# Designing a minibinder for MraZ

The target is the transcriptional regulator MraZ from Bacillota.

Target sequence: MVNFVDEYPRQLDERGRIILPAKVRENMSETVYVTRSMSDKCLQLYTQEEWDKISEKINQLPTATDRNAAAFVRLFFGKATSAVIDKQGRVPIAKRLMEYANLKKDVVLVGANTRLEIWDSEEWDRYQDELSDDIMMDGILNYGLNI

Starting binder: SKEELKEKYKKAYEETRKEYKKKLAEFAKVMGGKDQSFILLLIWAKQLQPDDGFEEVMELVMEYEVEDEEAKKLLDELKELLKKMLELAKKIAQ

This is the structural model for those sequences.
Amino acid sequence: MVNFVDEYPRQLDERGRIILPAKVRENMSETVYVTRSMSDKCLQLYTQEEWDKISEKINQLPTATDRNAAAFVRLFFGKATSAVIDKQGRVPIAKRLMEYANLKKDVVLVGANTRLEIWDSEEWDRYQDELSDDIMMDGILNYGLNI
Amino acid sequence: SKEELKEKYKKAYEETRKEYKKKLAEFAKVMGGKDQSFILLLIWAKQLQPDDGFEEVMELVMEYEVEDEEAKKLLDELKELLKKMLELAKKIAQ
């Protein structure tokens, strides 16, 4: 079971690739999948195993009889990419994905348990600033989290 | 200036997007697990740009109807927020 934790400041190289930390790579498949986050202005990176689990869940949607399901599946898979981690541990990020997440030179890799998130450093700082103590407390109270 | 106006539109866009997220959570709660595919489409809609498949999603969202009066009110608000986001995105692109 994959468990991504921690934050790793990184930089995109001139070809749009990011070096994965050695600790992150220990449990990586050769092929990884990069998607747009549905919730936030960031990218999500999945191992093959985790991607298969997500794909199985999404494939249960009734695409043959439901136009909304068909549109969602088309957009979800059509806007994802697969990538191969090279010998130096680099993952290429498609230009359309970089544009979506507003990725510039400085990025941060954020562990999110079953996935790795890729944020522009400025977007990550803005996101964390918006999660002030009062915003986080509202979320805890609404969802009943006692952490 | 043109730069100041563009920044004003970007701020308004993000504020509208935050409001959309809150209303979507309320709508999803009222729907109680019904119409999961439509809820997923609404989640996706806040991520789209004008030249990025938005028209197909918008068409589907605008056609969608619910019978429950509370859900209908929330959906109408979501529809207006999406229209506002589209308008702001166009202004930012100019």
């Amino acid at each position: 079971m994959v468990n991504f934790v921690d934050e790793y400041p990184r930089q995109l190289d001139e070809r749009g690739r990011i070096i994965l930390p050695a600790k992150v790579r220990e449990n990586m498949s050769e092929t990884v999948y990069v998607t747009r986050s549905m919730s936030d202005k960031c990218l999500q990176l999945y191992t093959q195993e985790e991607w298969d689990k997500i794909s199985e869940k999404i494939n249960q949607l009734p695409t043959a009889t439901d136009r909304n399901a068909a549109a969602f599946v088309r957009l979800f898979f059509g806007k994802a990419t697969s990538a191969v981690i090279d010998k130096q541990g680099r993952v290429p990020i498609a230009k359309r994905l970089m544009e979506y997440a507003n990725l510039k030179k400085d990025v941060v890799l954020v562990g999110a348990n079953t996935r790795l998130e890729i944020w522009d450093s400025e977007e990550w700082d803005r996101y964390q600033d918006e999660l002030s103590d009062d915003i986080m407390m509202d979320g805890i109270l609404n969802y009943g989290l006692n952490i | 200036s043109k730069e100041e106006l563009k920044e004003k539109y970007k701020k308004a866009y993000e504020e509208t997007r935050k409001e959309y997220k809150k209303k979507l959570a309320e709508f999803a709660k009222v729907m109680g697990g019904k119409d999961q595919s439509f809820i997923l489409l609404l989640i996706w809609a806040k991520q789209l740009q004008p030249d990025d498949g938005f028209e197909e999603v918008m068409e589907l969202v605008m056609e969608y109807e619910v019978e429950d009066e509370e859900a209908k009110k929330l959906l109408d608000e979501l529809k207006e927020l999406l229209k506002k986001m589209l308008e702001l995105a166009k202004k930012i692109a100019q």

All structures and effects on binding here are computed, so treat them as plausible estimates rather than measurements.

## Binder helices 2 and 3

Step 1. Is the binder variant Ser37→Leu + Trp44→Gln + Gln47→Ile predicted to be stronger, weaker or unchanged?

Result: Much weaker, so the starting design remains the template, the best design so far. In its helix 2, Ser37 hydrogen-bonds to target Asp66, Trp44 fills a largely nonpolar patch around target Met38, Leu75 and Phe76, and Gln47 hydrogen-bonds to target Tyr100 and the backbone of the target's Ser37–Met38 loop. The variant cannot be placed reliably, and no single mutation can be blamed.

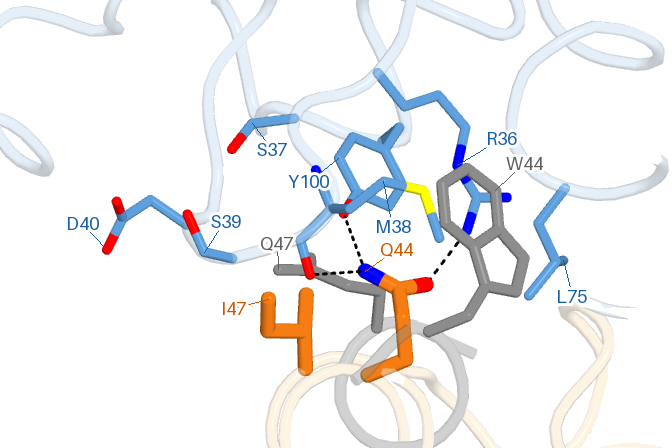
Trp44→Gln + Gln47→Ile near target Met38, Leu75 and Tyr100, with old side chains gray, new ones orange and target residues blue. The close-ups each come from a single predicted structure, whose polar contacts are dashed; a bond that most other predictions lack is treated as absent in the text.

Step 2. Say we engineer Met58→Val into the binder. Should we expect a gain, a loss or no real change in binding?

Result: A predicted gain, and this becomes the template. Neither side chain at this helix 3 position keeps steady contact with MraZ. Elsewhere, binder Ser37 loses its hydrogen bond to target Asp66, and binder Phe38 eases off target Asn68. These contacts don't explain the gain, which may come from the binder's internal packing.

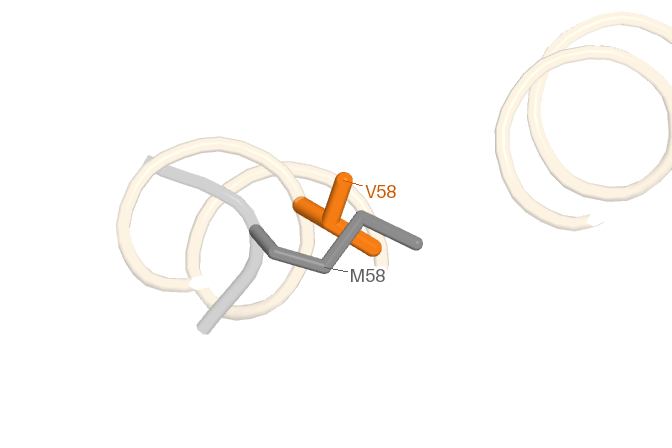
Met58→Val, with no target residue near enough to draw.

Step 3. Is Phe38→Leu + Trp44→Asn + Lys46→Glu + Leu60→Ala predicted to strengthen or weaken binding?

Result: Predicted to weaken it greatly, so the template stays. No dependable bound structure emerges. The mutations make position 44 polar, reverse the charge of the lysine that bonds to target Met38's backbone, and shorten the leucine lying against target Arg67. Binder Phe38 only grazes target Asn68 beforehand. Any of these changes could contribute.

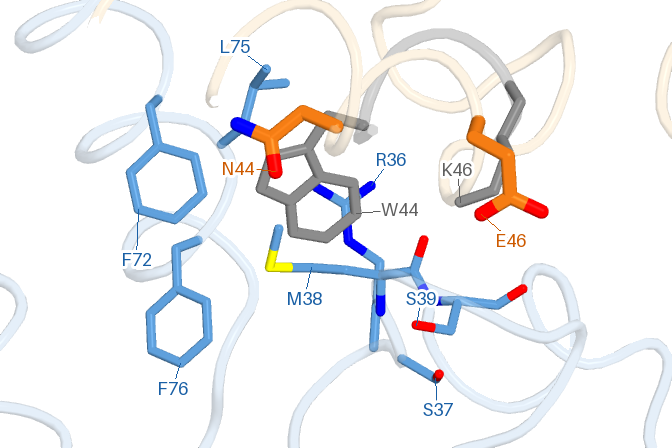
Trp44→Asn + Lys46→Glu, overlaid on the template's pose, near target Met38, Phe72, Leu75 and Phe76.

Step 4. Does Gln36→Asn compromise predicted binding?

Result: Yes, and it is dropped. Binder Gln36, in helix 2, just brushes target Leu61, while the shorter asparagine makes no steady contact. So faint a contact hardly explains the loss, though asparagine's poorer fit in helices might.

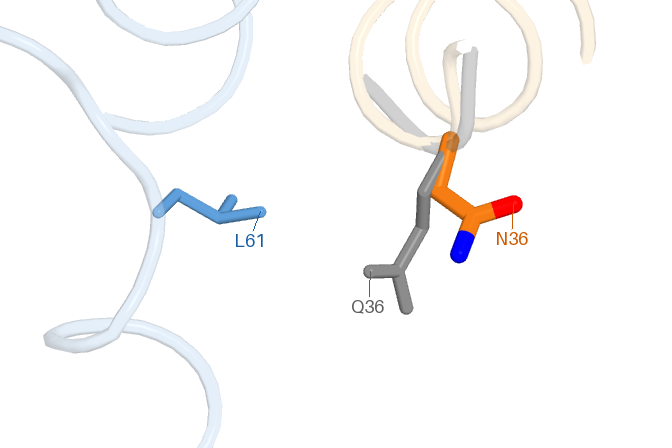
Gln36→Asn beside target Leu61.

## Around target Tyr100, Phe72 and the Arg67–Asn68 pair

Step 5. Does Gln47→Ala leave predicted binding intact?

Result: No, it impairs it severely and is set aside. Binder Gln47 hydrogen-bonds to target Tyr100 and the backbone of target Ser37 and Asp40. Alanine lacks that amide, though it still touches Tyr100 and bonds through its backbone to target Arg36. The pose shifts, and binder Asp52 loses its salt bridge to target Lys79. This template seems to need the glutamine to hold its position.

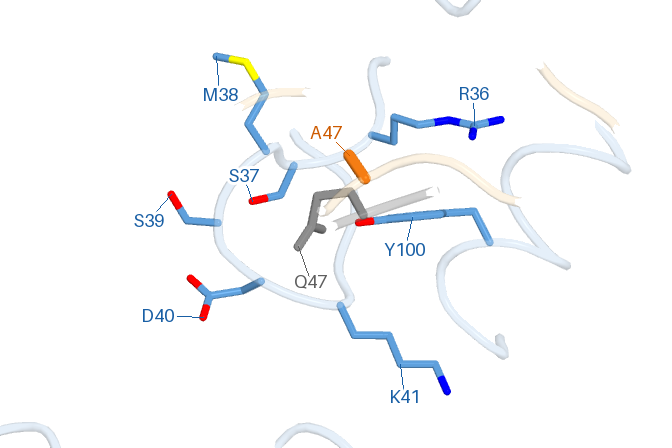
Gln47→Ala near target Arg36, Ser37, Asp40 and Tyr100.

Step 6. In the model, does Trp44→Phe + Gln47→Met + Asp52→Gln hold on to the target more tightly?

Result: Seemingly not; its grip loosens sharply, and the template stands. Phe44 keeps target Phe72, Leu75 and Phe76 but loses Arg36 and Met38. Met47 packs in glutamine's place without its hydrogen bonds. Neutral Gln52, in the loop after helix 2, gives up aspartate's salt bridges to target Arg36 and Lys79. Lost polar pairing is a plausible cause, but the mutations' effects cannot be separated.

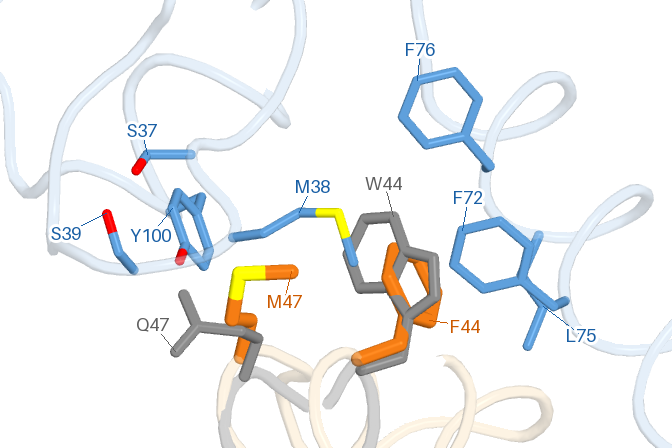
Trp44→Phe + Gln47→Met near target Met38, Phe72, Leu75 and Tyr100.

Step 7. Which prediction fits Glu63→Asp: stronger binder, weaker binder or no change?

Result: Essentially no change, so the template keeps Glu63. This helix 3 glutamate forms a salt bridge with target Arg67, which the shorter aspartate does not maintain. The bridge apparently adds little.

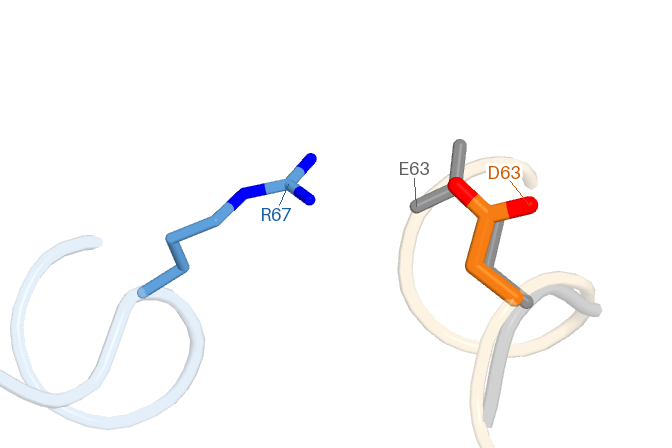
Glu63→Asp beside target Arg67.

Step 8. Suppose we introduce Trp44→Gln alone. Is the forecast a gain, a loss or no real change?

Result: A large predicted loss, and it is discarded. Gln44 hydrogen-bonds to the backbone of target Phe72 and still touches Phe72 and Leu75, but loses tryptophan's packing on target Arg36, Met38 and Phe76. Burying an amide costs it favorable contact with water, and the new bond probably does not repay that.

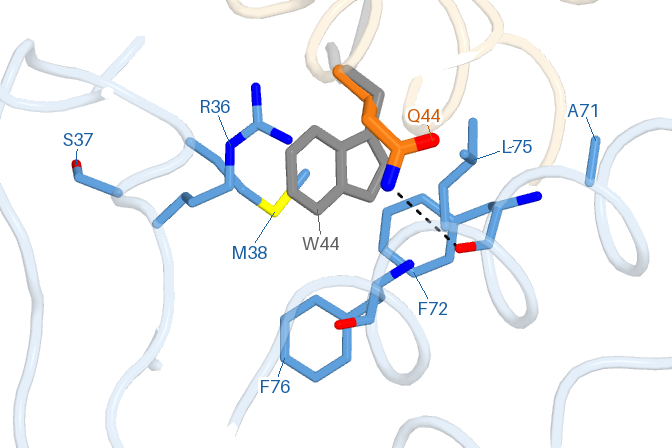
Trp44→Gln among target Met38, Phe72, Leu75 and Phe76.

Step 9. Is Phe38→Tyr expected to strengthen or weaken binding?

Result: Expected to weaken it greatly, so Phe38 stays. This helix 2 residue has only glancing contact with target Asn68, yet adding a hydroxyl leaves the model without a credible pose. The contacts don't reveal why.

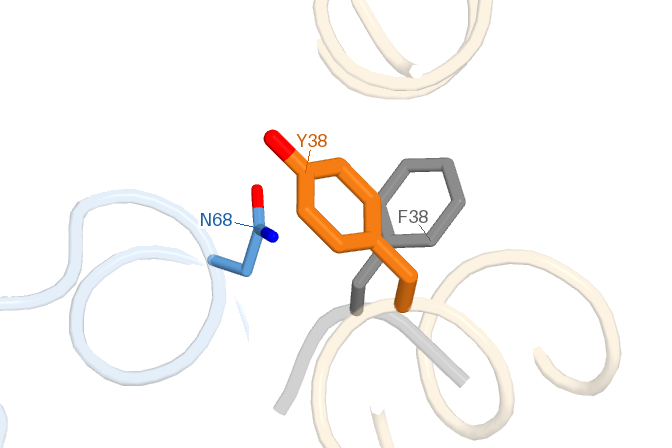
Phe38→Tyr beside target Asn68.

## Binder helix 2 and the adjoining loop

Step 10. Tell me whether Ser37→Thr + Trp44→Met + Gln49→Met + Phe54→Met compromises predicted binding.

Result: It doesn't; it strengthens it, giving a new template. Thr37 restores the hydrogen bond to target Asp66. Met44 retains nonpolar contact with target Met38, Phe72, Leu75 and Phe76. In the binder's loop, Met49 settles against target Glu99 and Tyr100, where glutamine made no steady contact, while position 54 stays unengaged. The pose shifts, with binder Lys21 now bonding to target Ser39's backbone and binder Asp51 pairing with target Arg96. The credit belongs to the whole set.

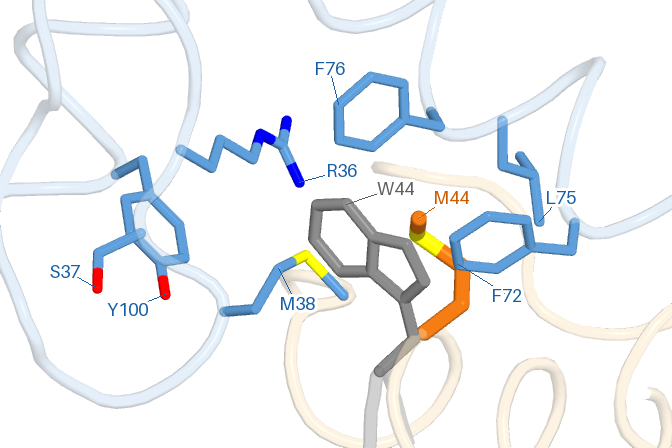
Trp44→Met among target Met38, Phe72, Leu75 and Phe76.

Step 11. Does Gln36→Lys leave modelled binding intact?

Result: No, it impairs it and is not kept. Neither residue contacts MraZ steadily. Binder Gln47 loses its hydrogen bond to target Tyr100 but gains another to target Arg36's backbone, leaving the cause unclear. Lysine suits helices, so helix preference cannot explain both losses at position 36.

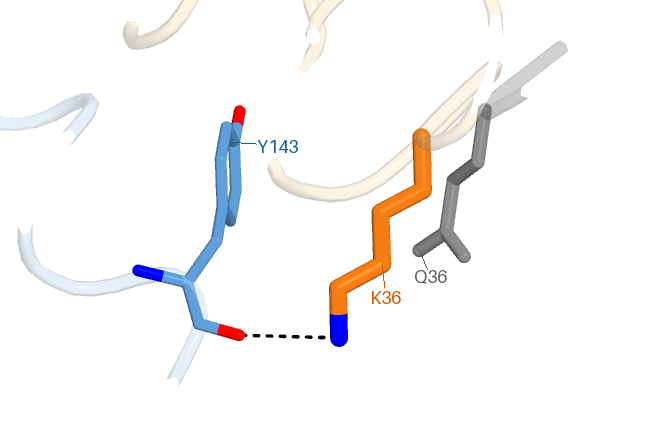
Gln36→Lys near target Tyr143.

Step 12. Is the Met44→Gln variant predicted to grip the target more tightly?

Result: Seemingly not; its predicted grip loosens, and Met44 stays. Gln44 again bonds to target Phe72's backbone and loses target Phe76, while binder Asp51 parts from target Arg96. Glutamine and methionine are similar in size, which suggests that polarity is the problem.

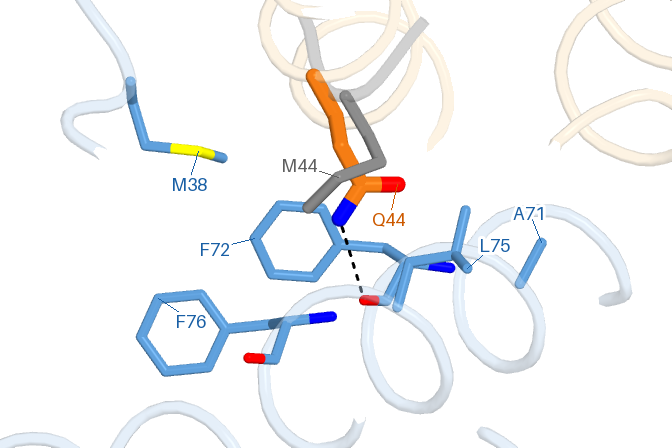
Met44→Gln among target Met38, Phe72, Leu75 and Phe76.

Step 13. How would you classify Met44→Ala + Lys46→Ala + Gln47→Ala: predicted stronger, weaker or unchanged?

Result: A stronger predicted binder, and it becomes the template. Ala44 still touches target Met38, Phe72 and Leu75, though not Phe76. Ala46 gives up lysine's hydrogen bond to target Met38. Ala47 loses glutamine's side-chain bonds but keeps its backbone bond to target Arg36 and its packing on target Tyr100. Binder Leu41 regains contact with target Ala71.

Small, helix-friendly side chains may let helix 2 sit snugly as a unit. Gln47→Ala alone is very costly in step 5, so its effect appears to depend on its neighbors and the pose.

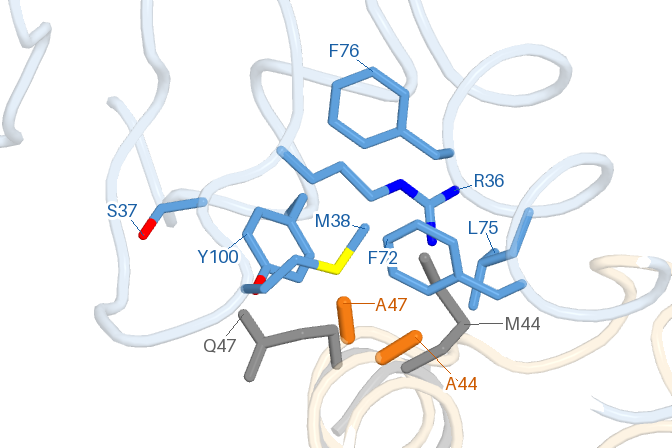
Met44→Ala + Gln47→Ala near target Arg36, Met38, Phe72, Leu75 and Tyr100.

## The margins of the interface

Step 14. Say we put Arg17→Ala into the binder. Does the model give a gain, a loss or no real change?

Result: A large predicted loss, so Arg17 is retained. This helix 1 arginine only skims target Lys41, and alanine makes no steady contact. Yet binder Ala47 swaps its backbone bond from target Arg36 to Tyr100 and stops packing on that ring, while binder Met49 leaves target Arg96. Arg17 may help position the binder indirectly.

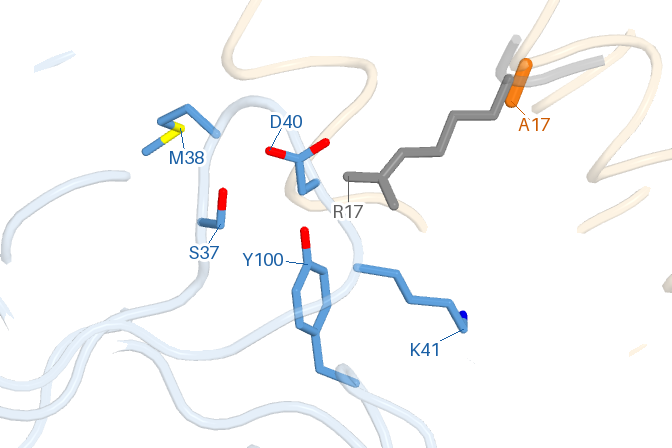
Arg17→Ala near target Met38, Asp40 and Lys41.

Step 15. On the current template, is Phe38→Tyr predicted to strengthen or weaken binding?

Result: Again predicted to weaken it greatly, and it is rejected. Tyr38 packs more fully on target Asn68 than phenylalanine does, but binder Ala44 loses target Leu75, and binder Ala47 loses its bond to target Arg36 and its packing on Tyr100. The hydroxyl may disturb how helix 2 sits, which would also fit step 9.

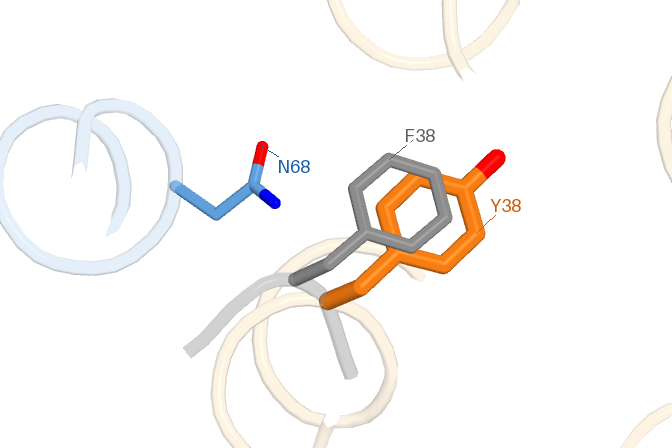
Phe38→Tyr next to target Asn68.

## What MraZ wants from a binder

The best design comes from step 13 and is predicted to bind far better than the start. It carries Ser37→Thr + Trp44→Ala + Lys46→Ala + Gln47→Ala + Gln49→Met + Phe54→Met + Met58→Val.

Final binder: SKEELKEKYKKAYEETRKEYKKKLAEFAKVMGGKDQTFILLLIAAAALMPDDGMEEVVELVMEYEVEDEEAKKLLDELKELLKKMLELAKKIAQ

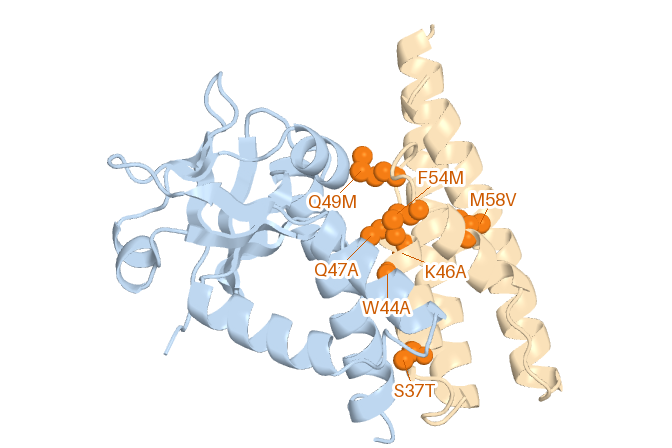
The final complex, with the target pale blue, the binder pale orange and side chains that differ from the start as orange spheres.

The predictions favor a nonpolar face on binder helix 2. Leu40, Leu41, Ile43 and Ala44 together cover target Met38, Leu61, Ala71, Phe72 and Leu75, with Leu40 and Leu41 untested by mutation. Position 44 appears to need a nonpolar side chain, but not necessarily a large one. Binder Ala47 and Met49 rest on target Tyr100, although alanine at 47 is favored only in combination with other mutations.

Around this core, the favored design offers polar partners. Binder Thr37 bonds to target Asp66, and binder Asp52 meets the positive cluster of target Arg36, Lys79 and Arg96. Binder Glu14, Lys18 and Glu56 pair with target Lys41, Glu130 and Arg74, respectively. These pairings are not tested singly, and the bridge from binder Glu63 to target Arg67 seems dispensable.

The predictions also favor keeping binder Arg17, Gln36, Phe38 and Val58, despite their scant contact with MraZ. They argue against glutamine at 44, tyrosine at 38, asparagine or lysine at 36, alanine at 17, and trimming Gln47 alone while Trp44 is still in place.